# Substitutions in a nanobody against an EfeO-type cupredoxin-like protein

The target, an EfeO-type cupredoxin-like domain-containing protein from Candidatus Collierbacteria: MIKRIILTSIVSLILAGCTPQAPSIATPGLPETGAVAGQPTQSQFSIKMAGYAYFPDSLTVSPSTTISITNDDFVFHTITSDDGEFDSGKVQPGIPGSVTAPNRSGRFPYHCISHQDMKGVIIVE

The starting nanobody, numbered sequentially along its chain: QVQLQQSGGGLVQAGGSLRLSCAASGRYARGRTFGWFRQAPGKEREFVGGIDRIDDITTYADSVRGRFTISRDDAKATVYLQMNSLKPEDTAVYYCATKVLRPGETPEDLITIWGQGTQVTVSS

Here is the predicted structure of the unmutated complex.
């Protein structure tokens, strides 16, 4: 019988342990901002979907910024703009997705197409 | 004390069917989301499918889509995995899981509670 949350996170820790002497490793436990990655992306901005919510649920970026998306729930979610400016499509559990912020300044509310109470905003400045 | 009690499973020939059960007790009986995962020997645990019990929205891994179906019986606080058209590559230990909020934490900090695991073996 398995009593514990399993070693999936240990694989990630092993990968992090391969970071050499580089003082460029951000401190472990720093919030997920761009310096900490065993899986670098172009974007330094990310949104985590967990517990049927977005974290952060308000994110300010410059025009045309690519935003990474992760899904920690057991059903798909989306980041779908209310007015049609962007749509991540279905982001499956455990598989990263992305969206690109609009190329103009403004406030762009979004939601999950399956979960109407799941809301956030991308602010472009 | 097992908070998610699994049952079902066993040995079946390819093309056959099995139904796994996951019965939740206590506060986990009101969990919103339930997932099924599997782990084959020498492999990492992988997502199989999940259900949102509020909206009945289901999600399936591509490898099982069309063959596996998740359902629920709220009166028994039980979630099922119906597995049809089974293949030898479906051989694994299957786990159900739910998310719970730790006391004093925010929804961002939900933890995963796992069932004990159920062996499924599909012979050629």

The site centers on the target's D72–F76 loop, with target Y52, P93, S114 and H115 on neighboring loops and K48 and F55 on strands. Nanobody F37, F47, A97 and K99 surround target F74.

All structures and binding outcomes here are computed, not measured. Each mutant is built on and compared with the parent sequence, the best design so far.

## T33Y

In a word, the prediction for T33Y is worse, and by a wide margin. In CDR1, T33 packs against target Y52. With tyrosine there, no reliable complex emerges, suggesting that the ring needs more room than is available.

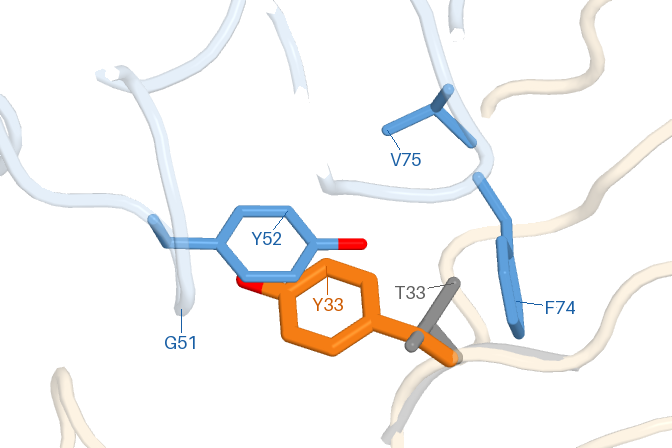
T33Y overlaid on the parent's pose near target Y52 and F74, with the old side chain gray, the new one orange and target residues blue. The close-ups each come from a single predicted structure, whose polar contacts are dashed; the text counts only contacts that most of the models share.

## T33I/I57V

This mutant's predicted grip is far looser than before. Isoleucine replaces the hydroxyl-bearing T33, while valine shortens I57, a CDR2 residue resting on target F76 and S114. The binding mode becomes uncertain, and this pair alone cannot show which substitution is responsible.

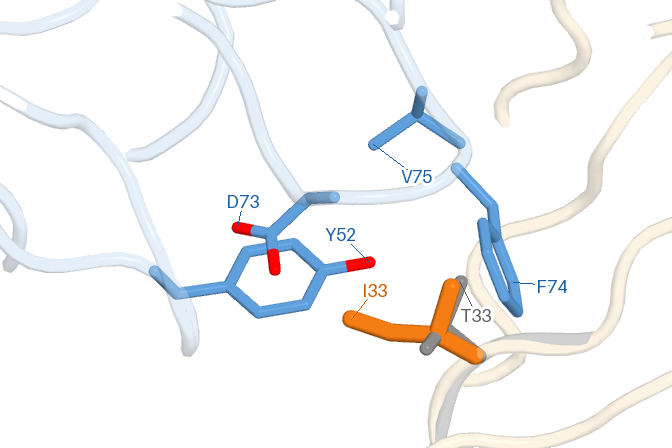
T33I overlaid on the parent's pose, with target Y52, D73, F74 and V75.

## L110G

Once L110G is introduced, the nanobody is expected to bind more weakly. This CDR3 leucine only grazes target G51, and glycine makes no lasting contact. Gains elsewhere, including a hydrogen bond from nanobody D52 to target Y52, do not compensate. Perhaps glycine leaves the loop too flexible.

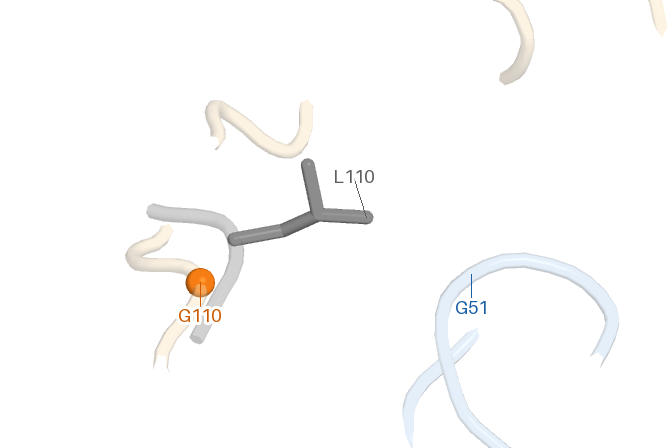
L110G beside target G51.

## T59A

The computed verdict on T59A is worse. In CDR2, T59 packs against target V75, F76 and P93 and hydrogen-bonds to the F76 backbone. Alanine loses that bond and the P93 contact. The nanobody also shifts, separating its T33 from target Y52 and breaking its D52 bond to target H115. Threonine appears to anchor this edge.

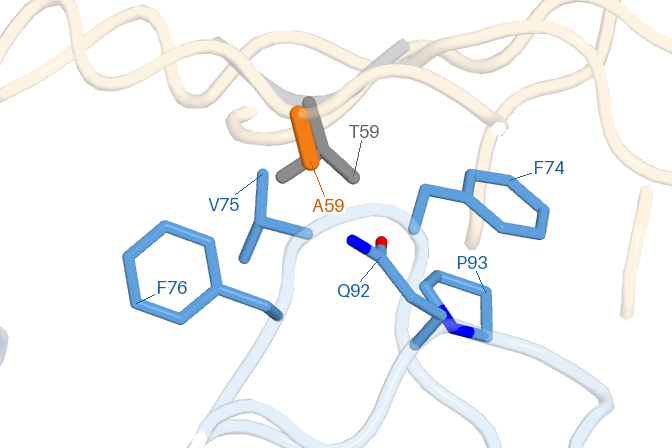
T59A with target V75, F76 and P93.

## I57L/P107T

The I57L/P107T mutant's modelled grip is tighter. Leucine keeps target F76 and exchanges S114 for V75, a plausible hydrophobic match. In CDR3, threonine settles against target G51, which proline only brushed, and nanobody D52 gains a hydrogen bond to target Y52. Either substitution could be responsible, and both enter the parent sequence.

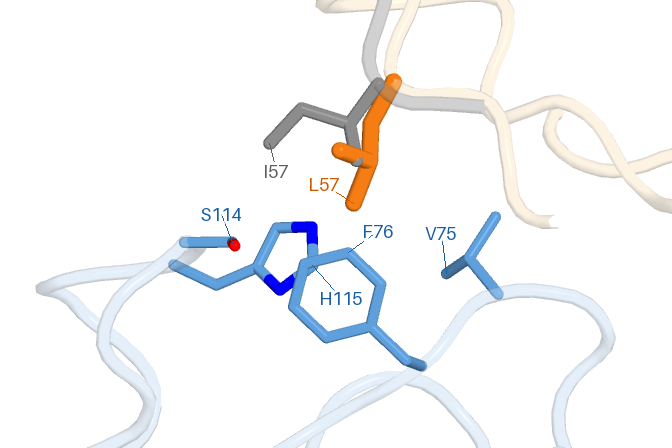
I57L with target V75, F76, S114 and H115.

## G35V/D55F

With G35V/D55F, predicted binding becomes much weaker. G35 in CDR1 lies just within reach of target F74, where valine may crowd the ring. In CDR2, phenylalanine cannot reproduce D55's hydrogen bond to target H115. No convincing complex forms, and the two effects cannot be separated.

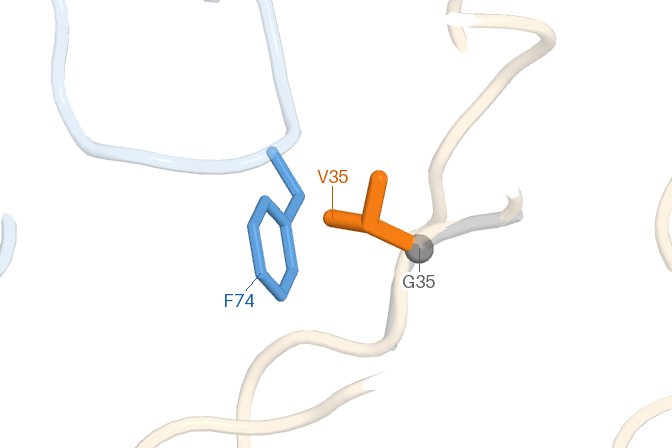
G35V overlaid on the parent's pose beside target F74.

## T33I

T33I alone is predicted to be far worse. Although T33 only lightly touches target Y52 and F74 in this parent, isoleucine leaves the nanobody without a dependable placement. Even modest extra bulk, or loss of the hydroxyl, seems costly here.

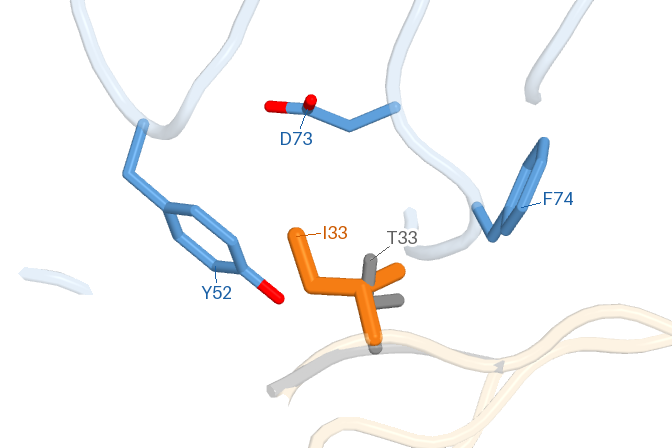
T33I overlaid on the parent's pose near target Y52, D73 and F74.

## Y28A

The Y28A mutant is expected to hold the target more tightly. Neither residue at this CDR1 position makes sustained contact, so the effect is probably indirect. The nanobody repositions, and T33 now packs against target D73 and hydrogen-bonds to target Y52 and the F74 backbone.

In exchange, nanobody D52 and D55 lose their respective bonds to target Y52 and H115, and E108 stops packing against target K48. Y28A joins the parent sequence.

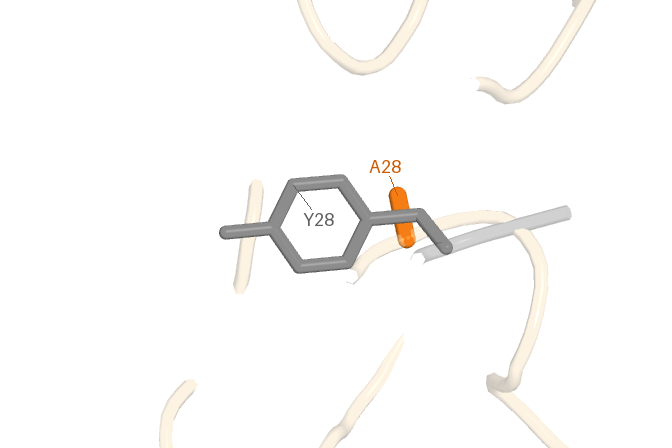
Y28A, with the old binder overlaid on the new pose and no target residue near enough to draw.

## F34I/E108W

Once F34I/E108W is introduced, computed binding weakens sharply. Position 34 in CDR1 skims target F74 with either residue, and tryptophan at 108 in CDR3 lies against target F55 as glutamate did. However, the nanobody moves, and T33 loses its hydrogen bonds and its contact with target D73. That may explain the decline, whichever substitution causes it.

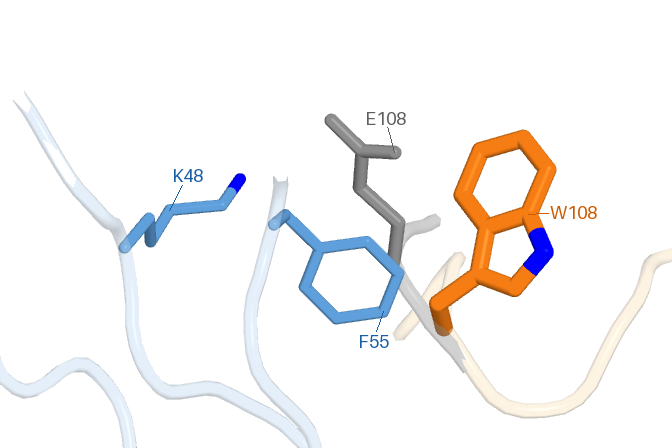
E108W with target K48 and F55.

## L57R/T59P

The prediction for L57R/T59P is much worse, with no trustworthy binding mode. Arginine brings a charge to where leucine meets hydrophobic target V75 and F76. Proline removes the hydroxyl suited to bonding with the target F76 backbone and may distort the nanobody's own backbone. Either could be enough.

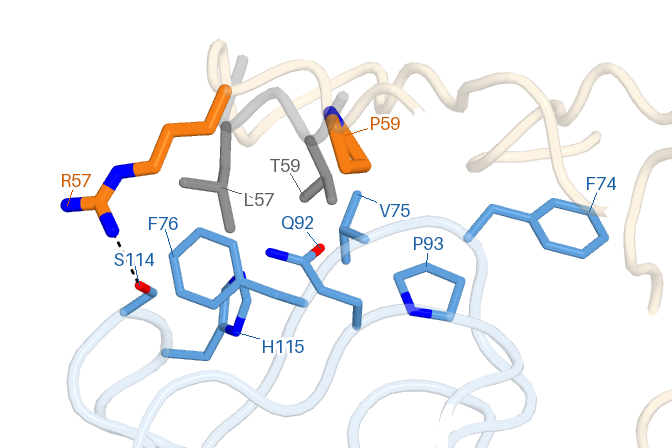
L57R and T59P with target V75, F76, P93 and S114.

## T33Y

On the current parent, T33Y gives a far looser predicted grip. T33 now nestles among target Y52, D73 and F74 and supplies hydrogen bonds. Tyrosine again yields no reliable complex, presumably because its hydroxyl comes on a ring too large for the space.

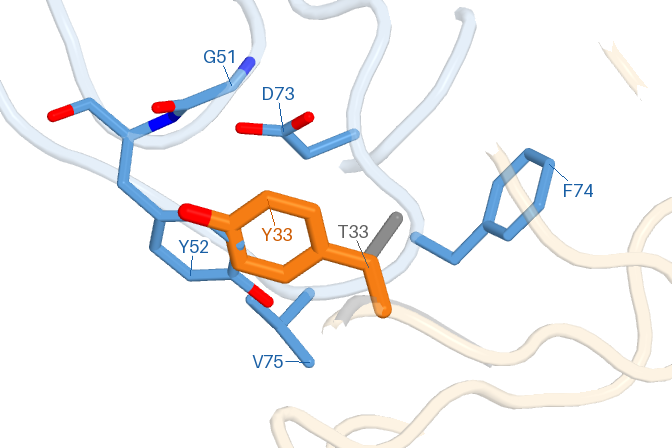
T33Y overlaid on the parent's pose among target Y52, D73 and F74.

## D55T/T107I

With D55T/T107I, the nanobody becomes a tighter binder in the prediction. Nanobody D55 by now only brushes target S114 and H115, and threonine stays marginal, near H115. T107 has come to rest on target F55, and isoleucine offers that ring a more hydrophobic partner.

The complex adjusts: L57 reaches target S114, E108 packs against target K48 again, and D109 forms a salt bridge with that lysine. Neither substitution can take sole credit, and both are carried forward.

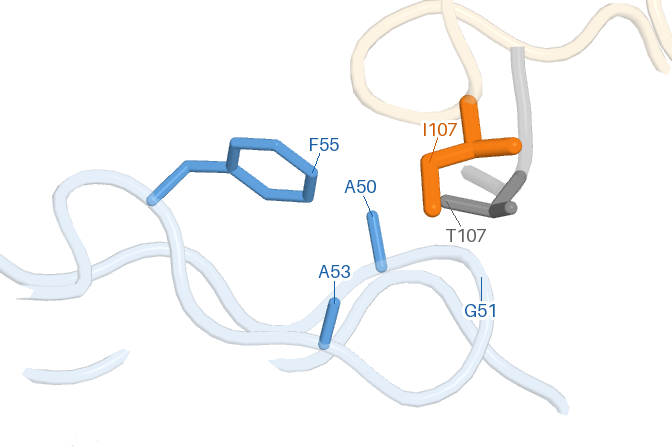
T107I with target A50, G51, A53 and F55.

## G35D

The computed result for G35D is far worse, and the nanobody finds no clear placement. Aspartate adds bulk and charge at the edge of target F74. Together with the earlier valine-containing mutant, this suggests that glycine leaves necessary room for the ring.

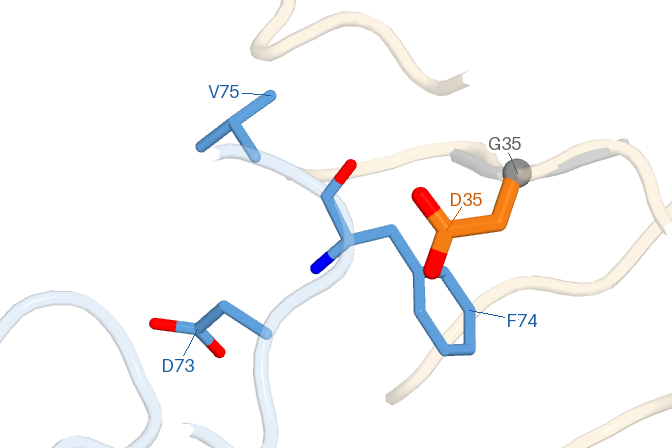
G35D overlaid on the parent's pose near target D73, F74 and V75.

## F34L

The F34L mutant's predicted grip is about the same as before. Leucine, like phenylalanine, makes only glancing contact with target F74, so this hydrophobic exchange seems tolerated. The parent sequence keeps F34.

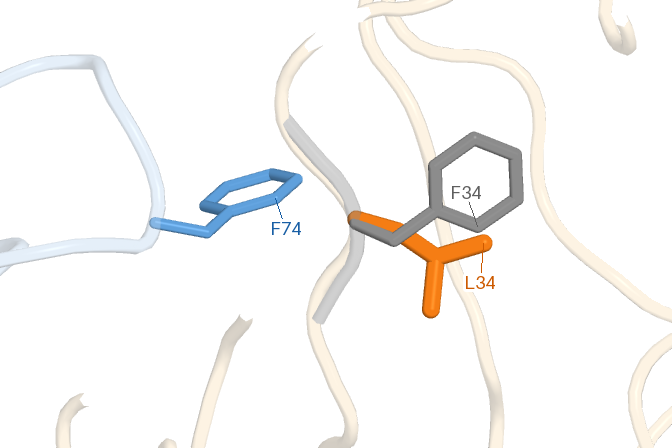
F34L beside target F74.

## F34L/T59M

Once F34L/T59M is introduced, expected binding falls steeply. Since F34L alone is neutral, methionine is the likely cause. It retains target V75 and F76 but, like alanine, loses P93 and the backbone hydrogen bond. The nanobody shifts, costing T33 its bond to target Y52 and its contact with D73. New contacts, including T112 against target F74, do not compensate.

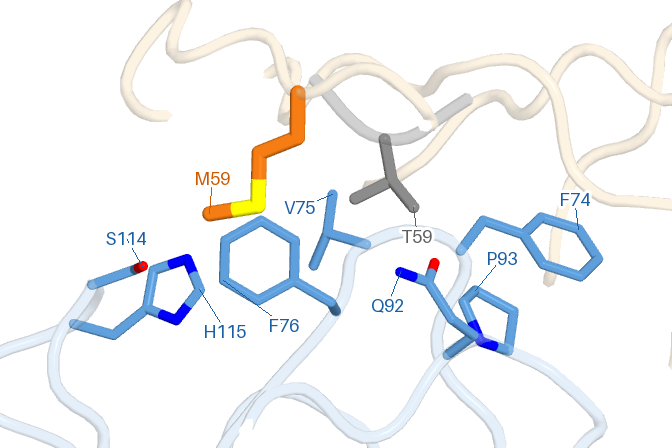
T59M with target V75, F76 and P93.

## T112Y

In a word, T112Y is predicted to be worse. This CDR3 threonine scarcely reaches target F74, whereas tyrosine packs against it, and nanobody I107 adds contact with target G51. These gains do not explain the decline, and the parent sequence keeps T112.

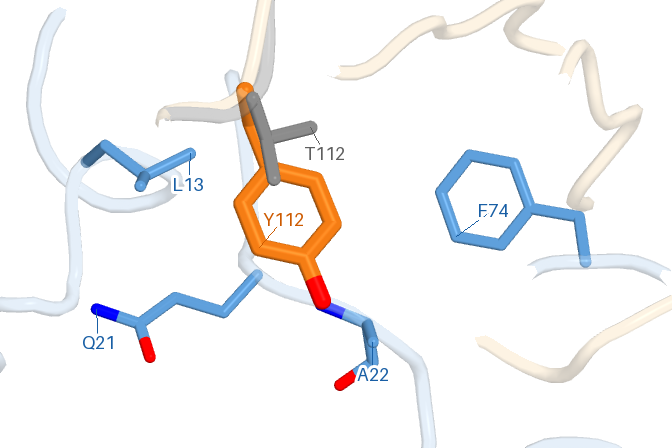
T112Y, with the old binder overlaid on the new pose, near target L13, Q21, A22 and F74.

## The resulting design

The best design overall carries Y28A/D55T/I57L/P107I: QVQLQQSGGGLVQAGGSLRLSCAASGRAARGRTFGWFRQAPGKEREFVGGIDRITDLTTYADSVRGRFTISRDDAKATVYLQMNSLKPEDTAVYYCATKVLRPGETIEDLITIWGQGTQVTVSS

It is predicted to bind far better than the starting nanobody, with a confidently modelled interface.

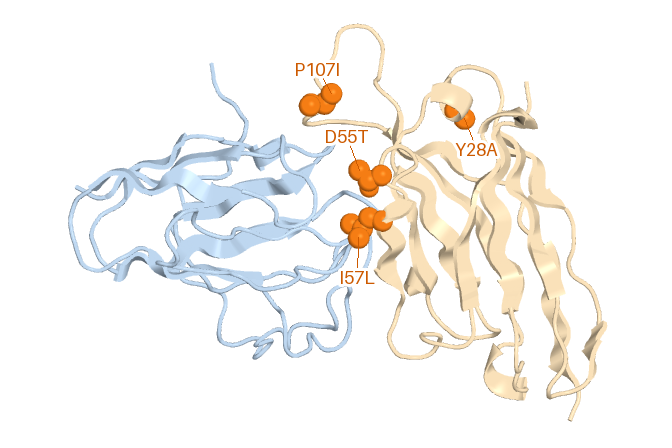
The final complex, with the target pale blue, the nanobody pale orange and side chains that differ from the start shown as orange spheres.

## What this target wants

The predictions favor enclosing target F74 with nanobody F37, F47, A97 and K99, leaving glycine at 35 to make room. Small hydroxyl-bearing side chains suit both flanks: T33 bonds to target Y52 and the F74 backbone, and T59 to the target F76 backbone. Nanobody R32 and D52 pack against target Y52, while D52 bonds to target H115 and K99 to the target D72 backbone.

Farther out, the favored design places hydrophobic L57 against target V75 and F76, hydrophobic I107 against target F55, and acidic E108 and D109 beside target K48. Away from the interface, alanine is preferred to tyrosine at 28.

The predictions argue against enlarging positions 33 or 35, replacing T59, cutting L110 back to glycine or placing tyrosine at 112. More contact does not by itself mean tighter predicted binding.